Substitutions in a nanobody against a Pcc1-like subunit

The target was the KEOPS complex Pcc1-like subunit from Acidianus, possibly just one domain of it: MKANIKIVADSYYAKEIVESMKIDNVDIPKGMDIKMSYTKNQIIVELSIEVTSSKSILTLRNTADEILEQITLLNNLLQKKDR

The starting binder was a 124-residue nanobody: QVQLQESGGGLVQAGGSLRLSCATSTHLSSLYGVAWFRQAPGKEREFVAVLIWAVDGADYANSVKNRFTISRDNAKNTVYLQMNSLKPEDTAVYYCAAGKSFGFGRRTERYANWGQGTQVTVSS

Computed backbone of the complex, before any changes:
């Protein structure tokens, strides 16, 4: 059984954020899959995890929160550099 | 595996300055970021600052904003923490840590590689 989260975030810096996060280098938690992509102005993140316990759901939520926090931080830093 | 070594700690009077160094065994550009944490006796490690490579940007804990500055020297594979206007509550062992992917910001459990620490003592 799999649980899924999809994140869609608006950003002028979508390409830069996705490339800078180096998702291919991530030590992915067991049973989890993470896909990250972008359009001109959107970041798209798809996470899934094989549910083996209640810890699986916490892991999925915590990973999604970390990704969103990092997207927000990077977006703010890139905005500052443009000013 | 990345080896990290802190240096530059010591005893300083309140209001003083110190610069900490974190030497890494690898090119800094192969990392997502390098962070500084600190641990006072009886307390958990707390976030101080992080430098994120790809955007050349820094984030700071509120308690050190405008007093501490994180920077880098890529030629020396070294990250610095400039600490100004030091206070007795800044007394701690300071650690640097490195990460290779996203999720390396304020959370200690996401850092796989840690230095041994350097003691900073701020006297009143």

Numbering runs sequentially along each chain, not by an antibody scheme. Nothing was tested at the bench: all structures and binding effects are computed predictions.

The site comprised a helical stretch of the target from Thr63 to Lys81, with acidic, hydrophobic and basic patches in succession, plus a neighbouring helix and loop around Met21 and Val26. The binder approached through its loops CDR1 (around position 32), CDR2 (the 50s) and CDR3 (around 99 to 111). Below, substituted residues are always the binder's, and the partners they touch are the target's.

The first mutant was Y32H+I52T. Tyr32 lay against target Met21 and hydrogen-bonded to Gln70, while Ile52 touched Leu73 and Leu74. Predicted affinity fell relative to the start. No reliable pose emerged, though smaller, more polar side chains plausibly suit these greasy partners less well.

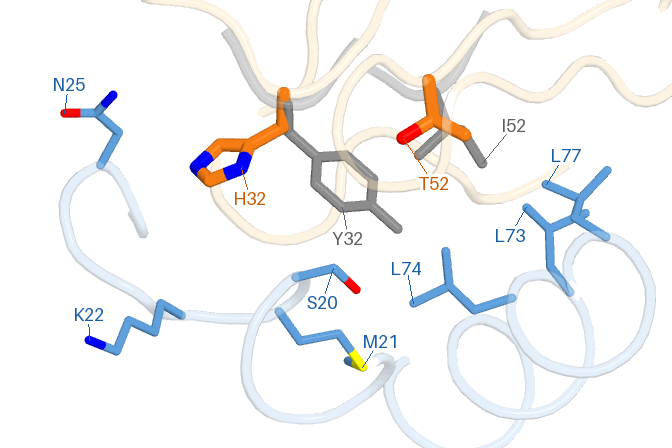
Y32H+I52T near target Met21, Leu73 and Leu74, with old side chains gray, new ones orange and target residues blue. Only one of the repeated predictions is pictured each time, with dashes for its possible hydrogen bonds; the description keeps to bonds found in a majority of the models.

D56Y+A58W replaced CDR2 residues that only grazed target Lys81 and Leu77, respectively. It was predicted to bind more weakly than the start. Its placement was too uncertain to explain why.

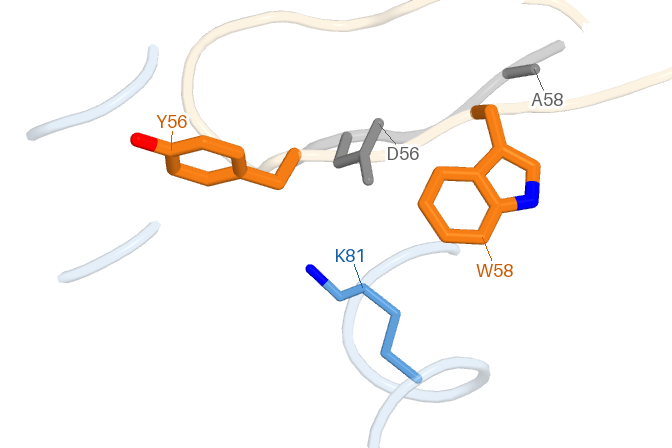
D56Y+A58W beside target Lys81.

Y32M+F104V+Y111N changed Tyr32, on target Met21 and Gln70, along with Phe104, which brushed Gln70, and Tyr111, which had no lasting partner. Predicted affinity rose sharply, and all three substitutions were carried forward as the best design so far. Met32 lost the tyrosine's hydrogen bond but added Leu74 to its packing. The backbones of binder Gly103 and Val104 now hydrogen-bonded to Gln70, and binder Ser101 bonded to the Met21 backbone. Less bulk may have let CDR3 settle closer, but no single substitution can be credited.

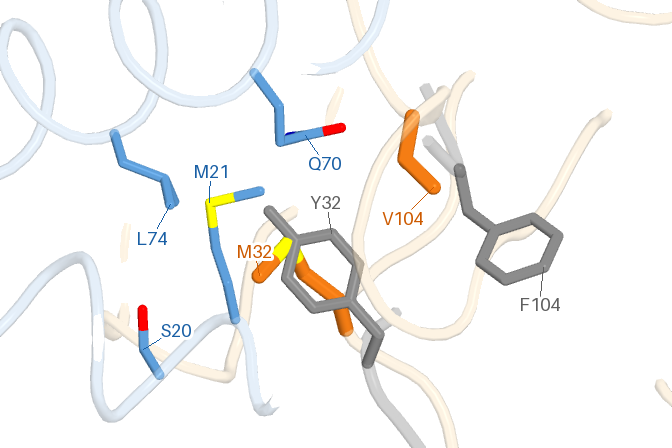
Y32M+F104V with target Met21, Gln70 and Leu74.

In G57R+F102Y, Gly57 had skimmed target Leu77, and Phe102 had nestled among Ile23, Thr63, Glu66, Ile67 and Gln70. The pair was predicted to destabilize the complex greatly. Arg57 reached Leu77, but binder Val55 lost that contact and its bond to Lys81, while Tyr102 left Ile23 and Gln70. The added hydroxyl may fit this partly hydrophobic pocket poorly.

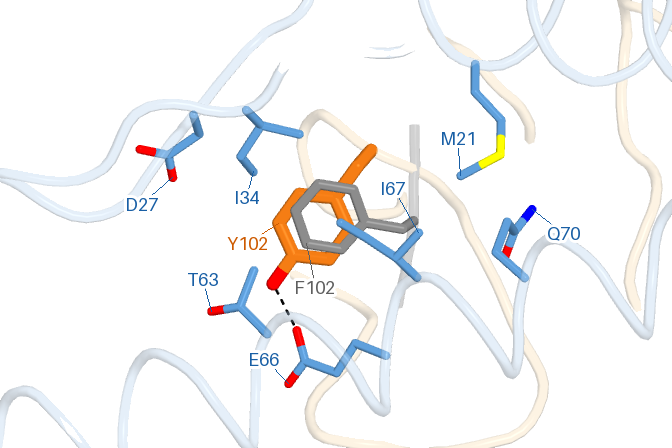
F102Y near target Thr63, Glu66 and Ile67.

S101A+G103E+G105A altered Ser101 and Gly103, which bonded to target Met21 and Gln70, and Gly105, which grazed Leu73. Predicted affinity fell steeply. No dependable pose was found, but alanine lacks serine's hydroxyl, and glutamate might crowd a closely seated loop.

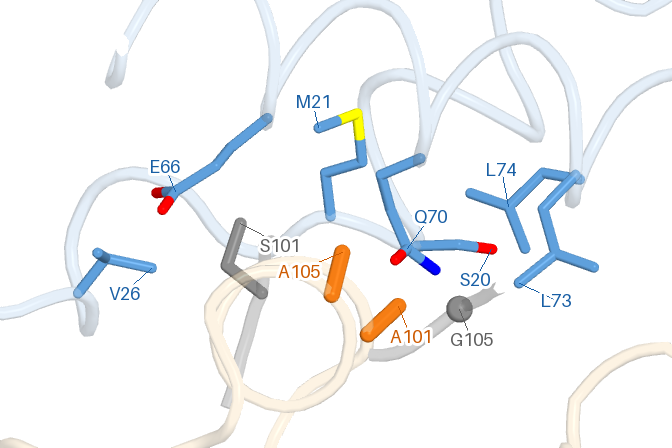
S101A+G105A near target Met21, Gln70 and Leu73.

M32Y+V55I+R110K restored tyrosine where Met32 touched target Met21, Gln70 and Leu74. It also changed Val55, on Leu74, Leu77 and Leu78, and Arg110, loosely near Glu66. This mutant was predicted to bind more weakly. Ile55 kept valine's contacts, and Lys110 found none. Tyr32 bonded to Gln70 but missed Leu74, and binder Ser101 lost its hydrogen bond, which may explain the decline.

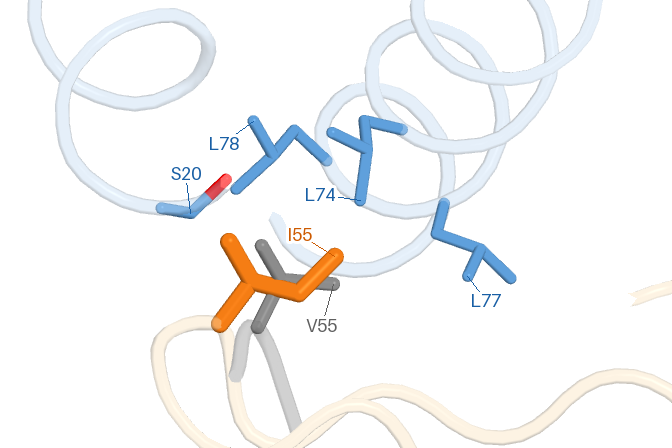
V55I against target Leu74, Leu77 and Leu78.

A54Y+R106Y replaced Ala54, just within reach of target Ser20, and Arg106, which had no steady partner. Predicted affinity fell. Tyr54 rested on Ser20 and Tyr106 on Leu73, so the contacts do not explain the loss.

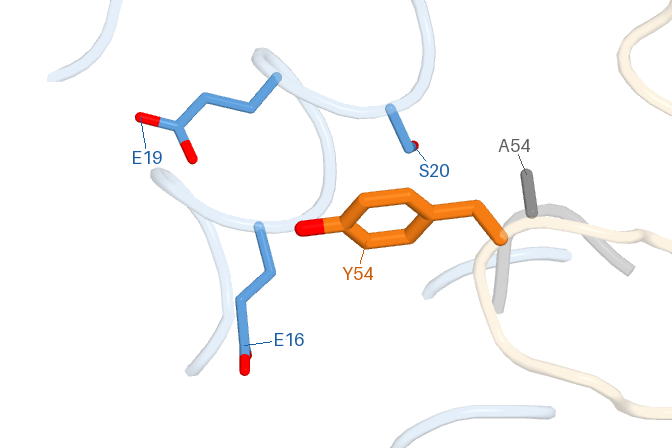
A54Y near target Glu16, Glu19 and Ser20.

K100M+F102Y+G103S changed Lys100, which brushed target Met21 and Val26, the pocket residue Phe102, and Gly103, bonded to Gln70. Much weaker binding was predicted. Met100 merely grazed Val26. Tyr102 gained a hydrogen bond to Glu66, but Ser103 lost the one to Gln70, suggesting that the loop no longer sat as before.

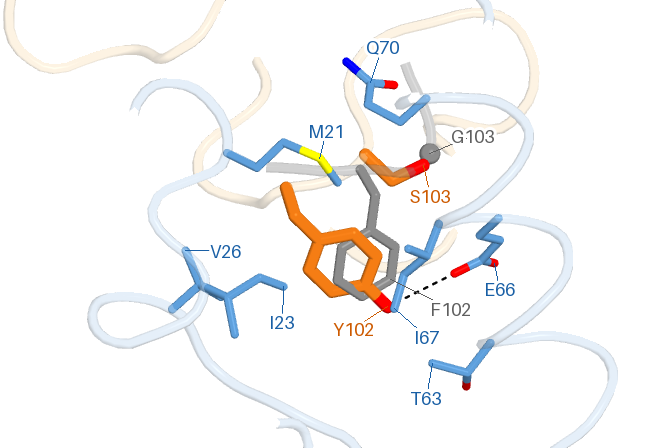
F102Y+G103S among target Ile23, Glu66, Ile67 and Gln70.

G57W+D59Q changed Gly57, beside target Leu77, and Asp59, which formed a salt bridge with Lys80. Predicted affinity dropped a long way. The pose was unreliable, but neutral glutamine cannot form that bridge, and tryptophan may have lacked room.

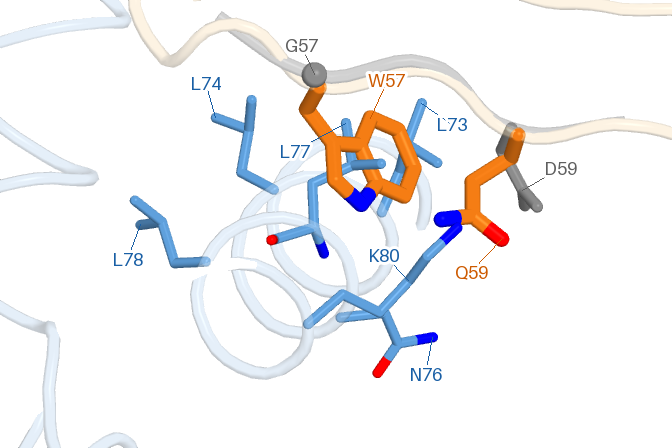
G57W+D59Q laid onto the earlier design's pose, near target Leu77 and Lys80.

M32Y+V104L exchanged Met32, on target Met21, Gln70 and Leu74, and Val104, whose backbone bonded to Gln70. It was predicted to destabilize the complex. Tyr32 again traded Leu74 for a Gln70 hydrogen bond, while Leu104 and binder Ser101 lost their bonds. The larger side chains may have held CDR3 away.

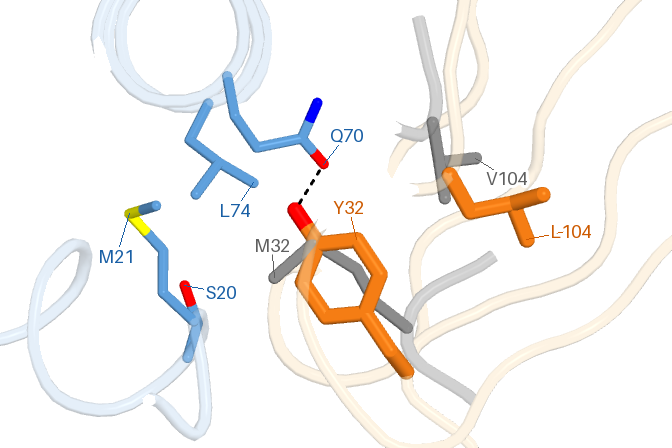
M32Y+V104L with target Met21, Gln70 and Leu74.

D56S+G103W+R110H replaced Gly103, bonded to target Gln70, plus Asp56 and Arg110, in slight contact with Lys81 and the Glu66 region. Predicted affinity fell heavily. The binder shifted, Ser56 still grazed Lys81, and His110 bonded to Glu66. Trp103 lay on Ile23, Val26, Glu66 and Ile67, perhaps competing with binder Phe102 for its pocket.

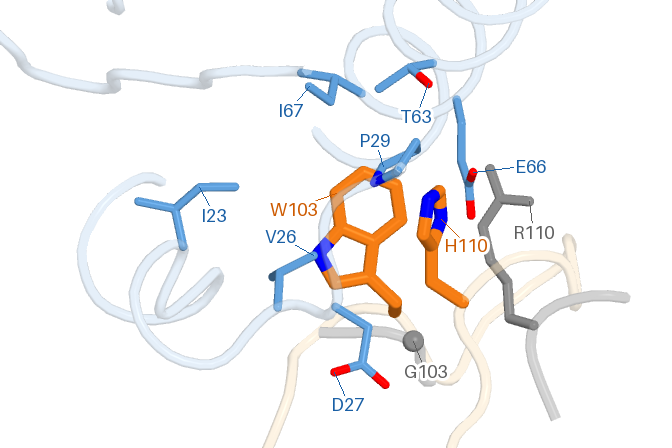
G103W+R110H near target Ile23, Val26, Glu66 and Ile67, with the old binder laid onto the new pose.

D59Q+S101I altered Asp59, paired with target Lys80, and Ser101, which bonded to Met21 and touched Val26. The mutant was predicted to bind far more weakly. Gln59 moved to Leu73, Ile101 to Pro29, and binder Gly103 released Gln70. The new packing apparently could not replace the polar links.

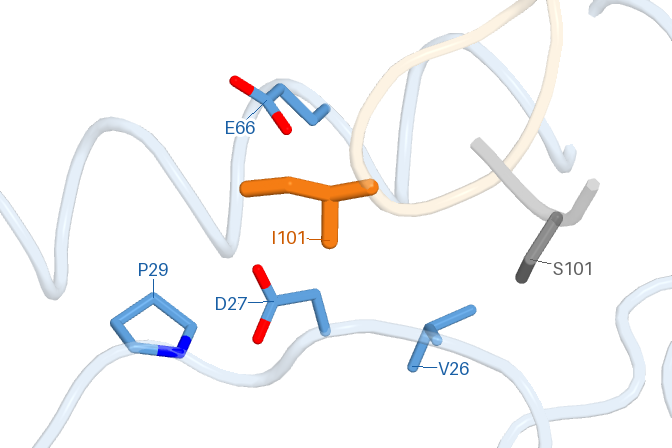
S101I near target Val26 and Pro29, with the old binder laid onto the new pose.

M32Y+G99A+V104L revisited Met32 and Val104, both touching target Gln70, and changed Gly99, which had no stable contact. Predicted affinity declined. In a shifted pose, Tyr32 held only Gln70, Ala99 remained unengaged, and Leu104 moved to Val26 and Thr63. Binder Ile52 left Leu73 and Leu77, so poorer coverage of the leucines may have contributed.

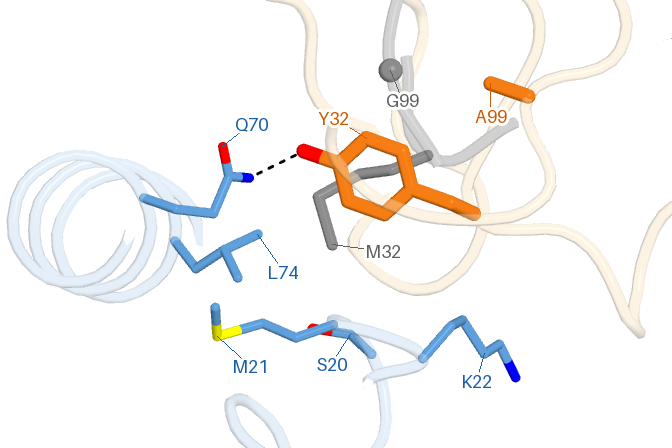
M32Y+G99A near target Met21, Gln70 and Leu74.

G105T+E109R replaced Gly105, which skimmed target Leu73, and Glu109, which had no steady partner. It was predicted to bind more tightly, so both substitutions joined the best design so far. Thr105 lay against Glu69 and Gln70, and Arg109 lightly touched Glu66. Threonine may have filled a gap, while the charge reversal probably suited the acidic patch; their shares cannot be separated.

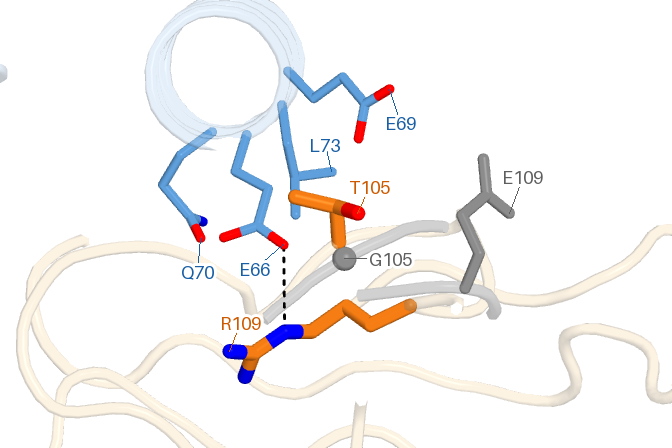
G105T+E109R with target Glu66, Glu69 and Gln70.

I52V+D56E+K100L changed Ile52, on target Leu73 and Leu77, along with Asp56 and Lys100, which brushed Lys81 and the Val26 region. A large fall in predicted affinity followed. Val52 kept both leucines, but Glu56 and Leu100 had no steady partners. Binder Met32 lost Gln70 and Leu74, and binder Ser101 lost its bond, suggesting an indirect loosening.

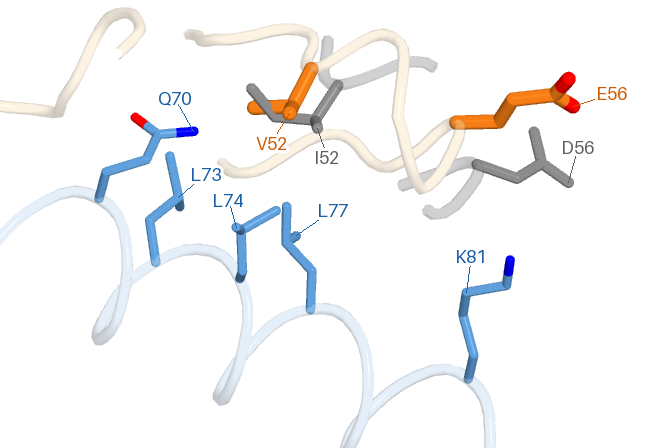
I52V+D56E near target Leu73, Leu77 and Lys81.

M32Q+F102L+V104I replaced Met32, Phe102 and Val104, all in contact with target Gln70. It was predicted to destabilize the complex severely. Gln32 swapped packing for bonds to the Ser20 and Met21 backbone, and Ile104 lost its hydrogen bond. Leu102 reached Ile23, Val26 and Ile67 but not Thr63, Glu66 or Gln70, probably filling the pocket less well than a ring.

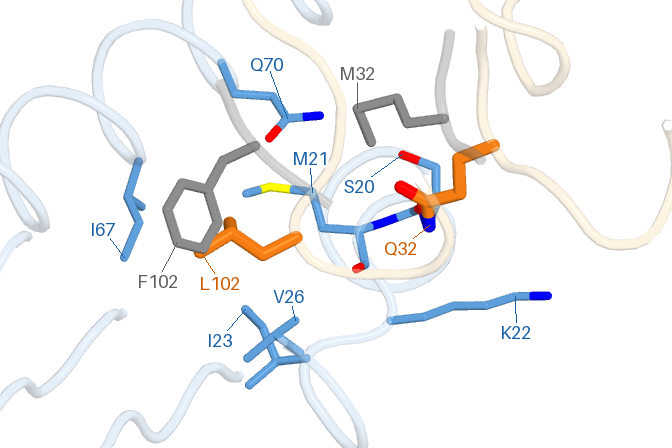
M32Q+F102L with target Ser20, Met21, Ile23 and Ile67.

D56Q+G57I+V104S changed Asp56 and Gly57, at the fringes of target Lys81 and Leu77, and Val104, bonded to Gln70. Predicted affinity fell sharply. The pose moved, Gln56 stayed near Lys81, and Ser104 lost the bond. Ile57 covered Leu77 and Leu78 while binder Ile52 lost its leucines, hinting that bulk at 57 displaces CDR2.

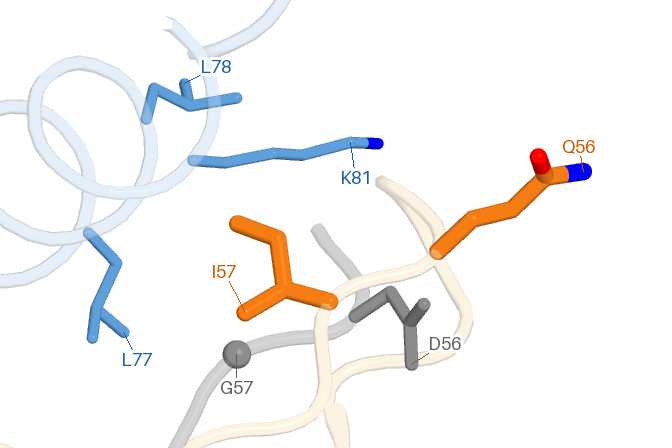
D56Q+G57I near target Leu77, Leu78 and Lys81.

F102I+R109Y+N111Y replaced the pocket residue Phe102, Arg109, which grazed target Glu66, and the unengaged Asn111. It was predicted to bind much more weakly. No trustworthy pose resulted, though the loss of the ring and of a positive charge are plausible causes.

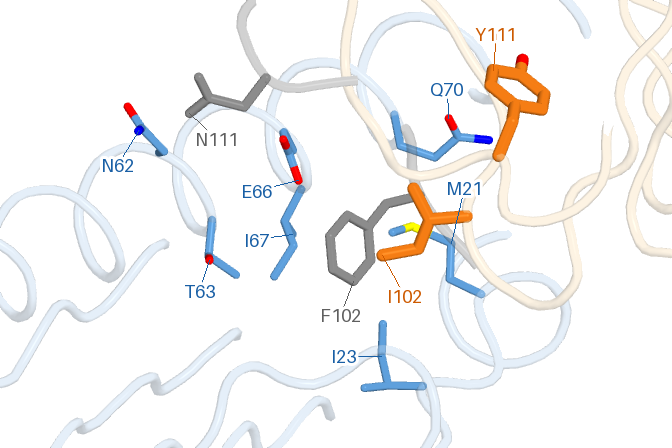
F102I+N111Y near target Ile23, Thr63, Glu66 and Ile67.

W53P+A54S altered Trp53, which had no lasting contact, and Ala54, which brushed target Ser20. Predicted affinity dropped steeply. Ser54 rested on Ser20 and Pro53 stayed unengaged, but binder Met32 lost Leu74 and binder Ser101 lost Met21 and Val26. Proline may have distorted CDR2 and disturbed the adjoining loops.

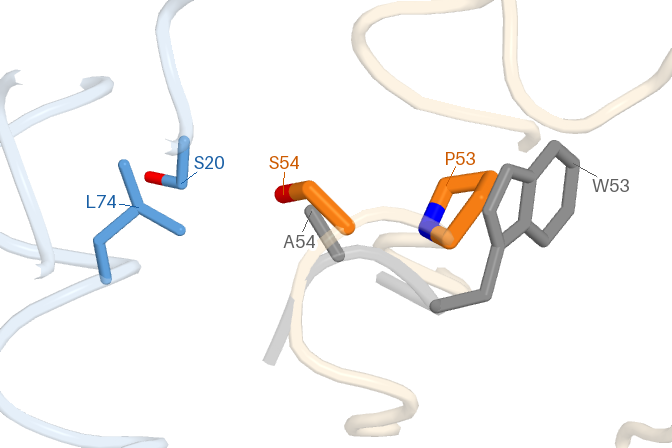
W53P+A54S near target Ser20 and Leu74.

The best design overall carried Y32M+F104V+G105T+E109R+Y111N. Its predicted affinity was far above the start's, with moderate confidence in the modelled interface.

Its sequence was: QVQLQESGGGLVQAGGSLRLSCATSTHLSSLMGVAWFRQAPGKEREFVAVLIWAVDGADYANSVKNRFTISRDNAKNTVYLQMNSLKPEDTAVYYCAAGKSFGVTRRTRRNANWGQGTQVTVSS

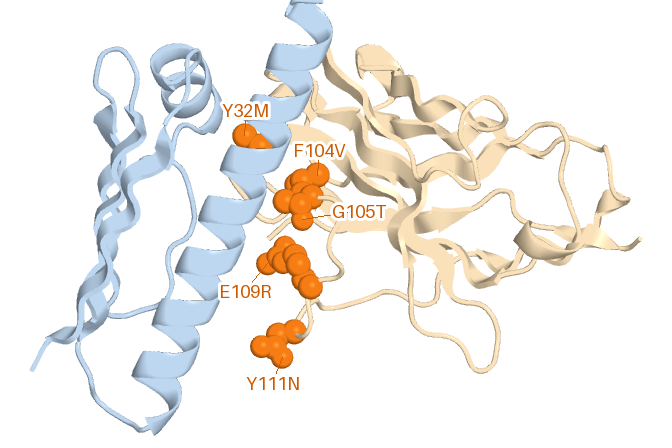
The final complex, with the target pale blue, the binder pale orange and side chains that differ from the start as orange spheres.

The predictions favor a binder that covers the target's Leu73, Leu74, Leu77 and Leu78 with aliphatic side chains, here Met32, Val50, Ile52 and Val55, and places Phe102 between target Ile23 and Ile67. They favor a compact CDR3, with Ser101 bonding to the target's Met21 backbone, Gly103 and Val104 offering their backbones to Gln70, and Thr105 resting alongside. Charges are best matched at both ends: binder Asp59 with target Lys80, and binder Arg107 and Arg109 toward Glu69 and Glu66.

Since substitutions always came in groups, individual preferences remain inferences. The predictions argue against any side chain at binder position 103, bulk at 57, replacing Phe102, returning to tyrosine at 32, and giving up the polar groups' bonds at 59 and 101. Extra contacts at the rim did not compensate when these central interactions were lost.